# Side-chain chemistry of a minibinder against a MerR family regulator

A protein surface that mixes charged groups, nonpolar side chains and exposed loop backbone poses a chemical problem: a binder must compensate for the water it displaces from polar atoms while fitting closely against their oily neighbors. Here that surface belongs to a MerR family DNA-binding transcriptional regulator from Hyphomicrobiales, and its partner is a 71-residue minibinder.

Target sequence, possibly a single domain: MNFTSAGFDPAGGGVSDSGSENLTRIGDMAREFGVTLRALRFYEDKGLIQPIRHGATRLYRTSDRKRLDFVLLGRRVGFSLREIKQMIDLHDPEGSNIRQLKVMLDKSERQRGRLEKQREELAQALADLDGLIEKVQGQLAARA

Starting binder sequence: PLIVIAIILSKSKSLLDEEEFQEFEILLSEFFENPEEAEENFKELMKILKKHPKVEKIFFFEYGQYLKRNQ

The predicted pose of the binder on its target:
């Protein structure tokens, strides 16, 4: 599943990312993911990513890149950072992650329901606007 | 809440620089999506709003409308 490719693929067995060859500097991290340096620090402060600190330098492992990918996906679909962290913290690189997957499925199904309700509300608003546009167009035509 | 967030962001985008806009987006989303910590998130959000009176007006107008629609 595309969702699990964001670093929570239990079939992949918790991909190791401790190798120095996969380290990313904060500037490249920000550019690659389209986020600001301040946003990266915010996510670190919330425990969502855990860069290696070497003096004033922050270096990001592959696992941090996968975590950020998941953070951005989760925010895009409307999860709170607390929900995202809960799902990240359930990952067990040595386990099947059945519990994590069940939690992710439950939260995703609930969120899908919320998004569907919002879609219906937006569809109604567009229908109302179409009606207004027709009325205004008719009034303009009557004055021509 | 994604609709109200999108409206506020759309109206605020030209009023904030890119760095502040991304921070605002995160805090705004947390305010609406994490009601259990809304007070703490509101305090952080106000730090940005105090610096940008036009954005503050947009936020409170849209939030007020959101509250009326969800009663």

All structures and changes in binding are computed predictions, unconfirmed by measurement. Each variant adds one binder mutation to the incumbent, the best design so far, and is compared with it. The starting design has no reliably predicted position on the target.

## 1. p.Glu37Gln

Binder loop residue Glu37, whose contacts cannot be assigned in the starting design, becomes its neutral amide counterpart. Predicted affinity after p.Glu37Gln stands below that of the incumbent. The variant cannot be placed reliably either, so a role for the negative charge is only a tentative inference.

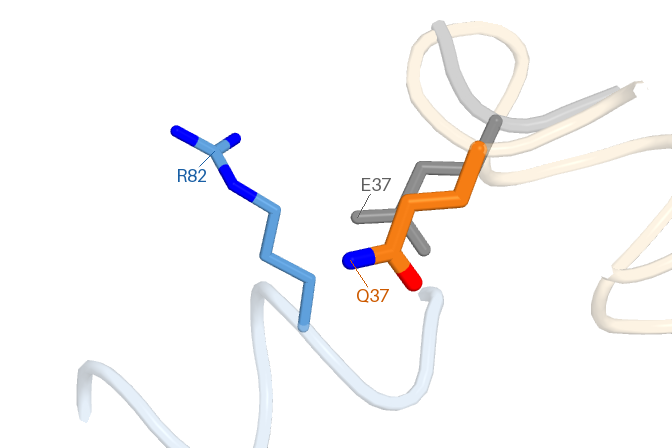
The p.Glu37Gln site, with the old side chain in gray, the new one in orange and target Arg82 in blue. These views use one predicted model apiece and draw its polar contacts as dashes; the text follows the consensus of the predictions, so the two can differ.

## 2. p.Asn34Arg

Binder Asn34, another loop residue with undefined contacts, gives way to a long, cationic arginine. Once p.Asn34Arg is introduced, the design is predicted to become a weaker binder. Its placement remains uncertain, although added positive charge may be unwelcome at an arginine-rich site.

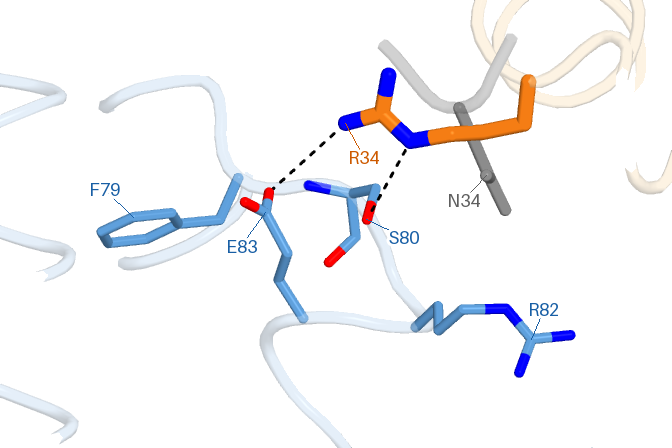
The p.Asn34Arg site with target Phe79, Ser80, Arg82 and Glu83.

## 3. p.Glu25Asp

Glu25 in binder helix 2, also without assignable contacts, loses one methylene and keeps its charge. Carrying p.Glu25Asp, the binder is expected to engage the target more readily, and it becomes the incumbent.

The complex can now be modeled with confidence. Asp25 forms a salt bridge and a backbone hydrogen bond with target Arg75. The shorter acid may present its carboxylate at a better distance, with less flexibility to lose on binding.

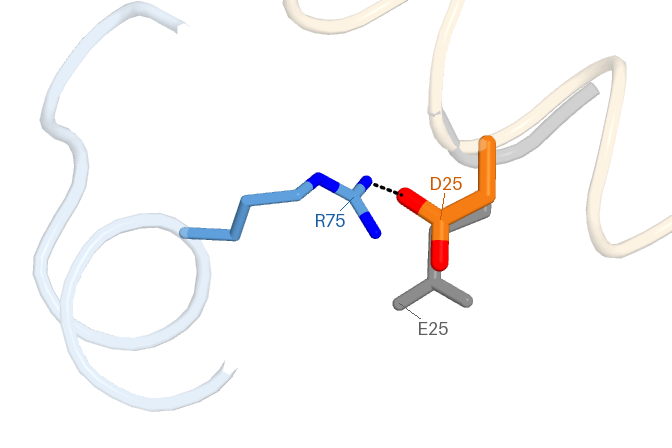
The p.Glu25Asp site with target Arg75.

## 4. p.Pro1Trp

Pro1, at the binder's amino terminus, grazes target Arg114 and Gln118 and is replaced by tryptophan. When p.Pro1Trp is applied, association with the target is predicted to weaken. No dependable binding geometry remains, perhaps because the large indole fits poorly at this edge of the site.

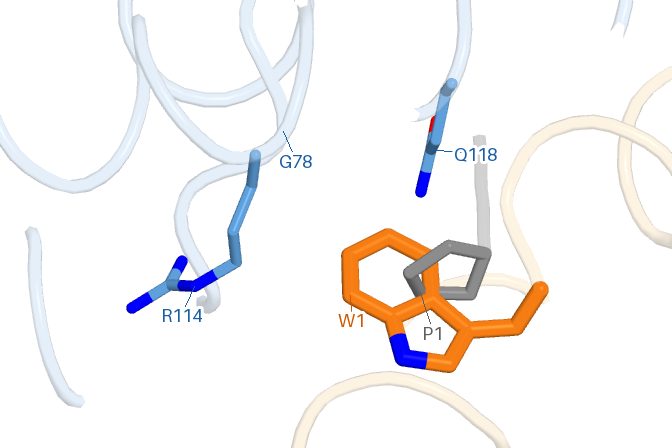
The p.Pro1Trp site with target Gly78, Arg114 and Gln118.

## 5. p.Ser29Asp

Ser29, one turn along binder helix 2 from Asp25, lightly contacts target Arg75. When p.Ser29Asp is modeled, the complex is destabilized. The binder's position becomes uncertain. An acid near arginine looks attractive, but a second carboxylate could repel Asp25 or compete for its partner.

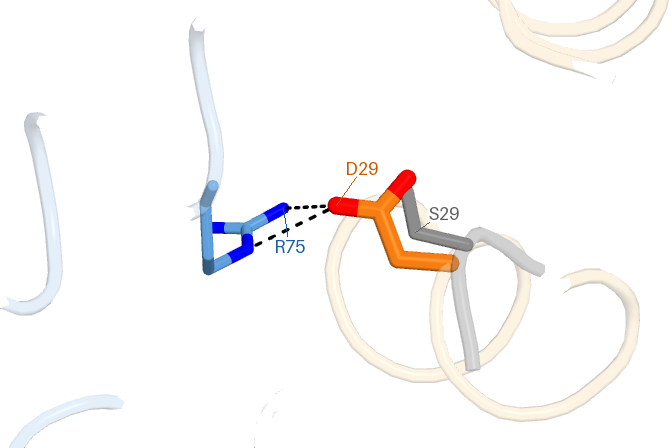
The p.Ser29Asp site with target Arg75.

## 6. p.Glu37Arg

Binder Glu37 has no persistent target contact in the incumbent, and arginine reverses its charge. The prediction makes p.Glu37Arg a loser for binding by a large margin.

The variant has no reliable placement. Reversal appears more costly than the earlier neutralization, though on a different background, which suggests that the acid offers longer-range attraction to the basic target surface.

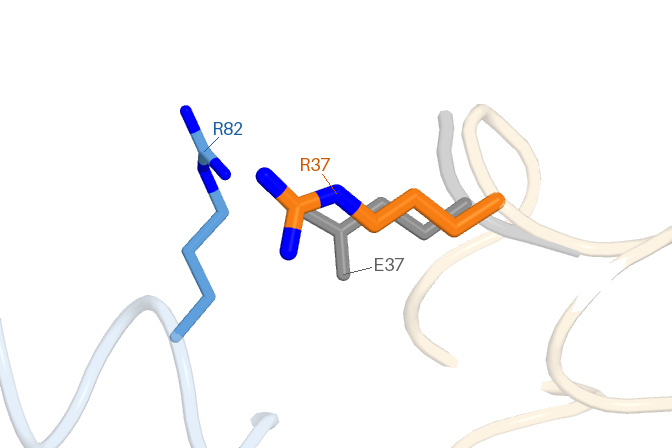
The p.Glu37Arg site with target Arg82.

## 7. p.Glu36Asp

Binder loop residue Glu36, which brushes target Arg82, is shortened to aspartate. Computed affinity after p.Glu36Asp stands about level with that of the incumbent, and Glu36 stays. Asp36 does form a salt bridge with Arg82, but the attraction may only repay the cost of taking water away from both charges.

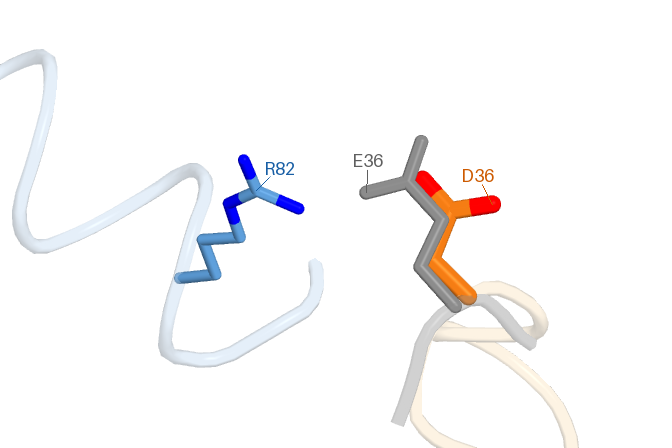
The p.Glu36Asp site with target Arg82.

## 8. p.Ile26Met

Ile26 in binder helix 2 nestles against target Ala39, Phe42, Tyr43 and Arg75. Methionine offers a similarly sized, unbranched nonpolar chain. Once p.Ile26Met is introduced, the design becomes a far weaker binder in the prediction.

It also loses its defined orientation. Hydrophobicity alone seems insufficient, and this patch may need the compact, less flexible shape of isoleucine.

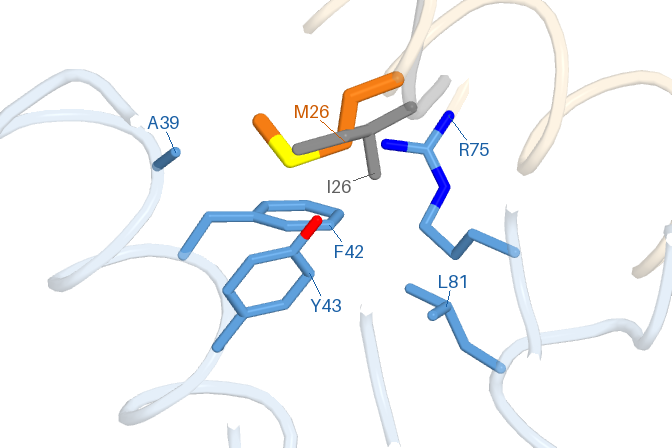
The p.Ile26Met site with target Ala39, Phe42, Tyr43, Arg75 and Leu81.

## 9. p.Ile26Ser

The same binder isoleucine, resting on target Ala39, Phe42, Tyr43 and Arg75, becomes a small, polar serine. With p.Ile26Ser, the binder is expected to engage the target far less readily. No trustworthy arrangement emerges. Serine probably leaves the aromatic patch uncovered, and together with methionine it points to a need for both nonpolar bulk and a particular shape.

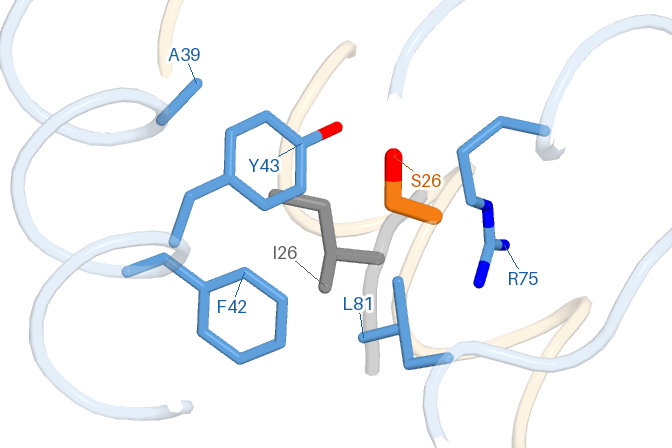
The p.Ile26Ser site with target Ala39, Phe42, Tyr43, Arg75 and Leu81.

## 10. p.Glu33Ile

Glu33, at the end of binder helix 2, lies against target loop residues Gly78 and Ser80. When p.Glu33Ile is applied, predicted binding strengthens greatly, and the variant becomes the incumbent.

Ile33 touches the same two residues, while binder Glu19 gains a hydrogen bond to the backbone of target Arg38. A nonpolar side chain can probably cover this loop without the penalty of partly burying a carboxylate.

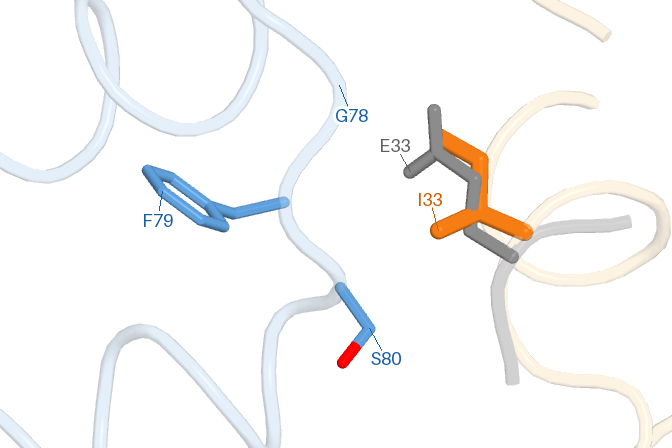
The p.Glu33Ile site with target Gly78, Phe79 and Ser80.

## 11. p.Asp25Tyr

Binder Asp25 holds target Arg75 through a salt bridge and a backbone hydrogen bond, and tyrosine puts an aromatic ring in its place. When p.Asp25Tyr is modeled, the complex is severely destabilized.

The binder can no longer be positioned with confidence. Tyrosine cannot form the ion pair, and since glutamate also ranks below aspartate, both charge and short reach seem to matter.

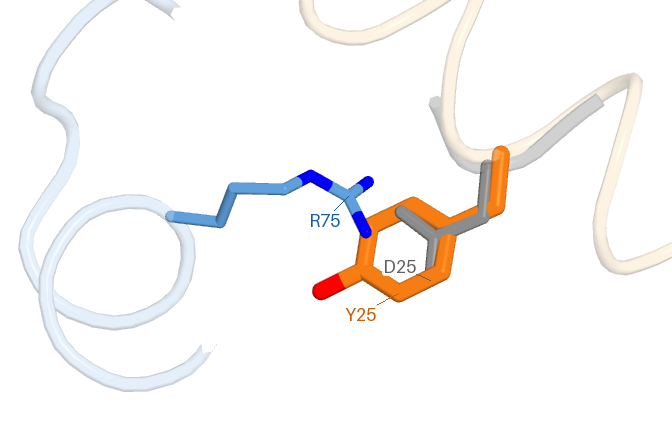
The p.Asp25Tyr site with target Arg75.

## 12. p.Glu37Asn

Binder Glu37, now in marginal contact with target Arg82, becomes a shorter, neutral asparagine. By computation, p.Glu37Asn counts as a loss for binding. Asn37 finds no lasting partner on the target. Like glutamine and arginine, it removes the negative charge, which is the simplest explanation for all three results.

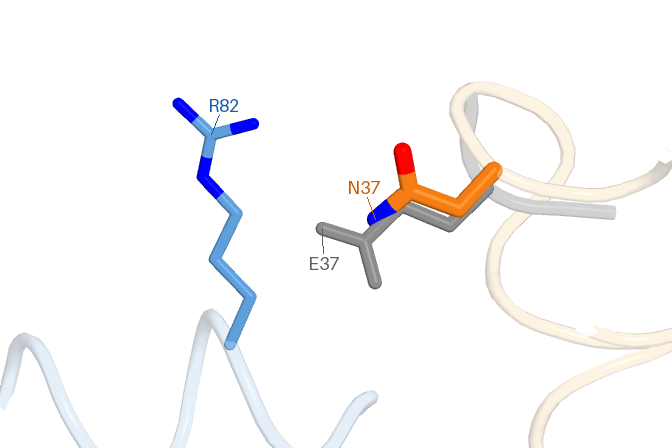
The p.Glu37Asn site with target Arg82.

## 13. p.Arg69Lys

Arg69 in binder helix 4 makes no sustained target contact, and lysine preserves its charge. Predicted affinity after p.Arg69Lys stands roughly level with that of the incumbent, which is retained. Lys69 is equally unengaged, consistent with a conservative exchange outside the interface.

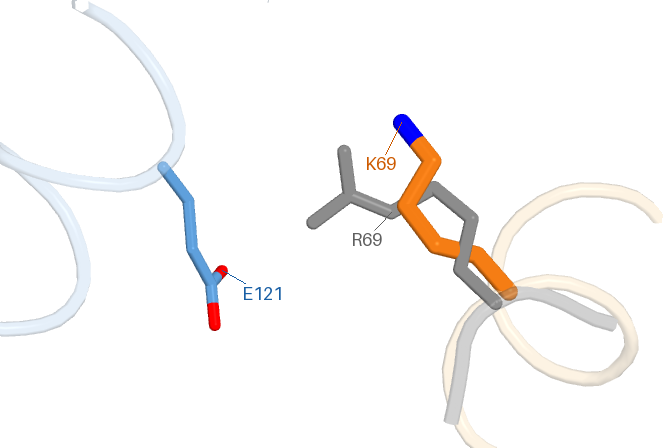
The p.Arg69Lys site with target Glu121.

## 14. p.Glu23Asp

Glu23 in binder helix 2 rests against target Arg38 and forms a salt bridge with it. Once p.Glu23Asp is introduced, the design is expected to become a weaker binder.

Asp23 keeps both interactions. Elsewhere, binder Gln22 gains a hydrogen bond to target Thr36, and binder Glu19 loses its bond to the Arg38 backbone. The shorter acid may shift the helix to reach its partner, and aspartate's lower helix propensity could also contribute.

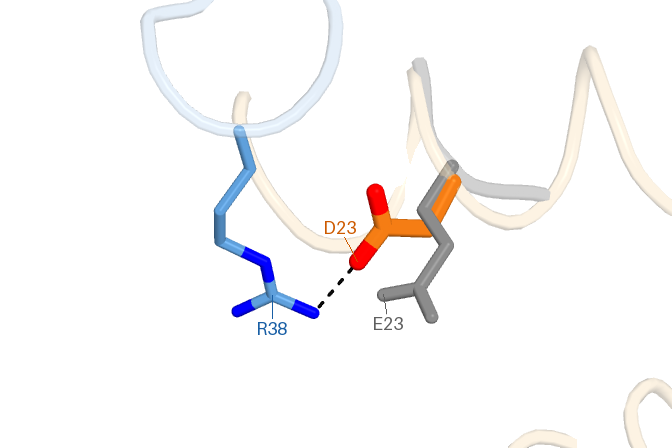
The p.Glu23Asp site with target Arg38.

## 15. p.Leu27His

Leu27 in binder helix 2, which has no consistent target contact, is exchanged for histidine. Bearing p.Leu27His, the binder is predicted to engage the target more readily, and it becomes the incumbent.

His27 lies against target Phe42. Binder Glu37 also gains a salt bridge with target Lys46, while binder Glu19 loses its hydrogen bond to the backbone of target Arg38. Contact between the two rings plausibly drives the gain, although the new ion pair may share in it.

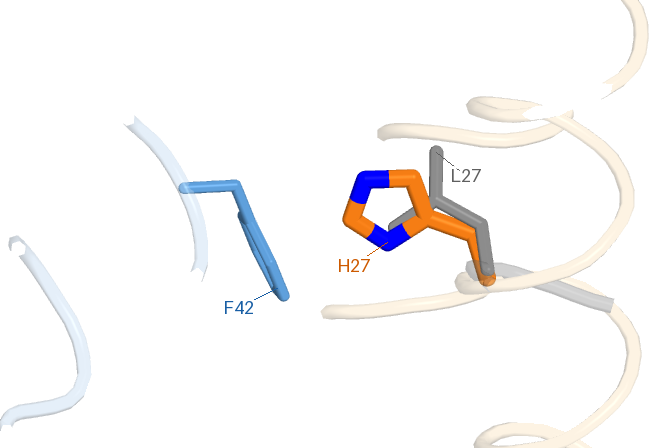
The p.Leu27His site with target Phe42.

## 16. p.Ser29Glu

Binder Ser29 still only skims target Arg75, and glutamate offers more reach than the aspartate tried earlier. When p.Ser29Glu is applied, the modeled association weakens.

Glu29 forms a salt bridge with Arg75, but binder Asp25 loses its backbone hydrogen bond to that residue, and binder Ile26 loses its packing against target Tyr43 and Arg75. As suspected for aspartate, a second acid appears to disturb a more valuable arrangement.

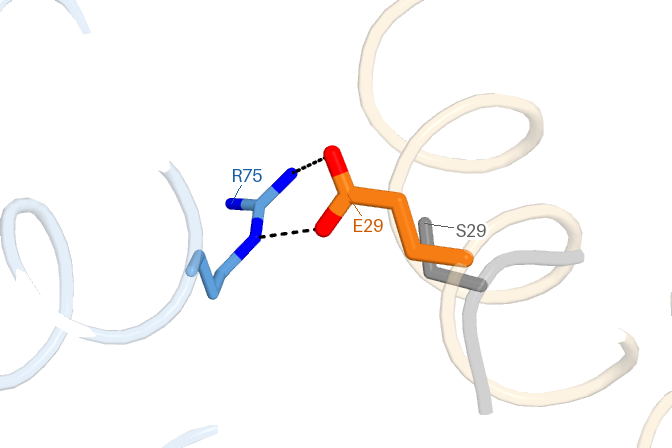
The p.Ser29Glu site with target Arg75.

## 17. p.Asn34Val

Binder Asn34, which now sits against target Ser80, becomes a nonpolar valine. When p.Asn34Val is modeled, the stability of the complex is essentially unaffected, and Asn34 stays.

Val34 only grazes Ser80, and binder Glu37 loses its salt bridge with target Lys46. These contacts do not explain the even outcome, but the position seems to tolerate a compact neutral residue better than arginine.

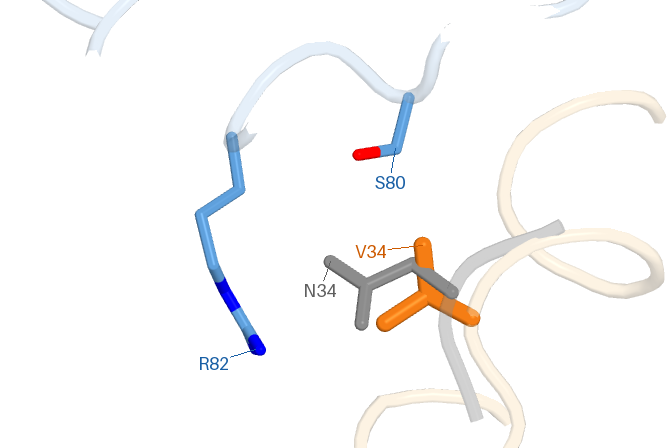
The p.Asn34Val site with target Ser80 and Arg82.

## 18. p.Glu36Ala

Binder Glu36 forms a salt bridge with target Arg82 in this incumbent, and alanine removes its carboxylate. The prediction rates p.Glu36Ala about neutral for binding, and it is not carried forward. Ala36 scarcely reaches Arg82. Since neither gaining this bridge with aspartate nor losing it here matters much, its net contribution is probably small.

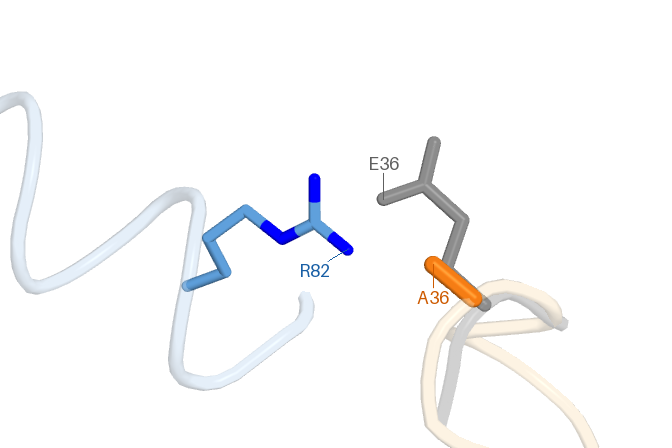
The p.Glu36Ala site with target Arg82.

## 19. p.Glu18Lys

Glu18, early in binder helix 2, makes glancing contact with target Thr36, and lysine reverses its charge. Computed affinity after p.Glu18Lys stands below that of the incumbent.

Lys18 touches Thr36 just as lightly, while binder Gln22 gains a hydrogen bond to target Thr36 and packing against target Ala39. These additions do not account for the decline, which may reflect repulsion from the basic site.

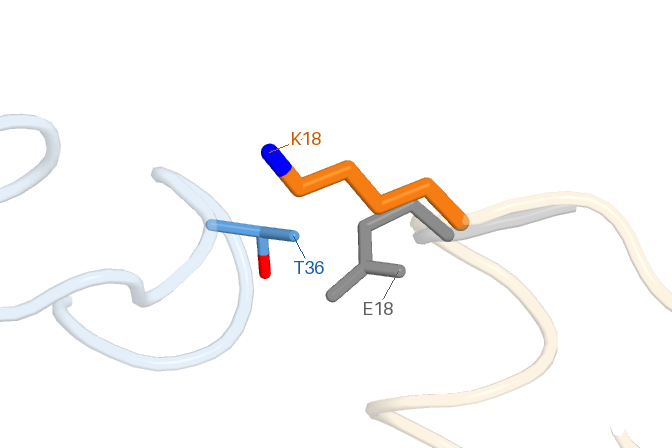
The p.Glu18Lys site with target Thr36.

## The best design and what the target favors

The best design is variant 15, which carries p.Glu25Asp/p.Leu27His/p.Glu33Ile. Its predicted binding is far better than that of the starting design, and its interface is modeled with confidence.

Final binder sequence: PLIVIAIILSKSKSLLDEEEFQEFDIHLSEFFINPEEAEENFKELMKILKKHPKVEKIFFFEYGQYLKRNQ

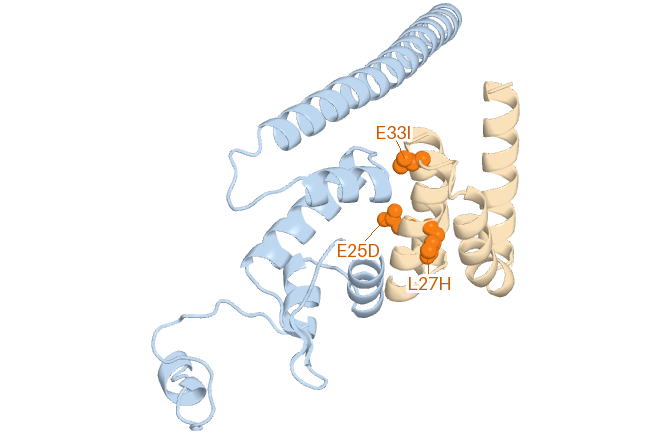
The whole final complex, with the target in pale blue, the binder in pale orange and side chains that differ from the start as orange spheres.

Binder helix 2 carries most of the interface. At its center, the predictions favor a short acid at position 25 for target Arg75, isoleucine at 26 against target Phe42, Tyr43 and Arg75, and histidine at 27 beside Phe42. On either side, they favor the longer acid at 23 for target Arg38 and a nonpolar isoleucine at 33 over target Gly78 and Ser80.

Other modeled contacts are untested by mutation. Binder Gln22 hydrogen-bonds to the backbone of target Gly34 and Thr36, and binder Glu30 to that of target Leu81. Binder Glu19 leans on target Arg38. From binder helix 1, Leu2 meets target Gly78 and Leu115, and Ile3 meets target Gln118.

Around this core, the predictions favor keeping the binder's glutamates at 18 and 37, the latter paired with target Lys46, and a compact neutral residue at 34. Positions 36 and 69 tolerate the replacements tried. The predictions disfavor positive charge at 18, 34 or 37, bulky aromatics at 1 or 25, methionine or serine at 26, and an acid in place of Ser29. Overall, they favor an acidic binder with closely fitted nonpolar contacts, and no extra salt bridge that comes at the expense of that fit.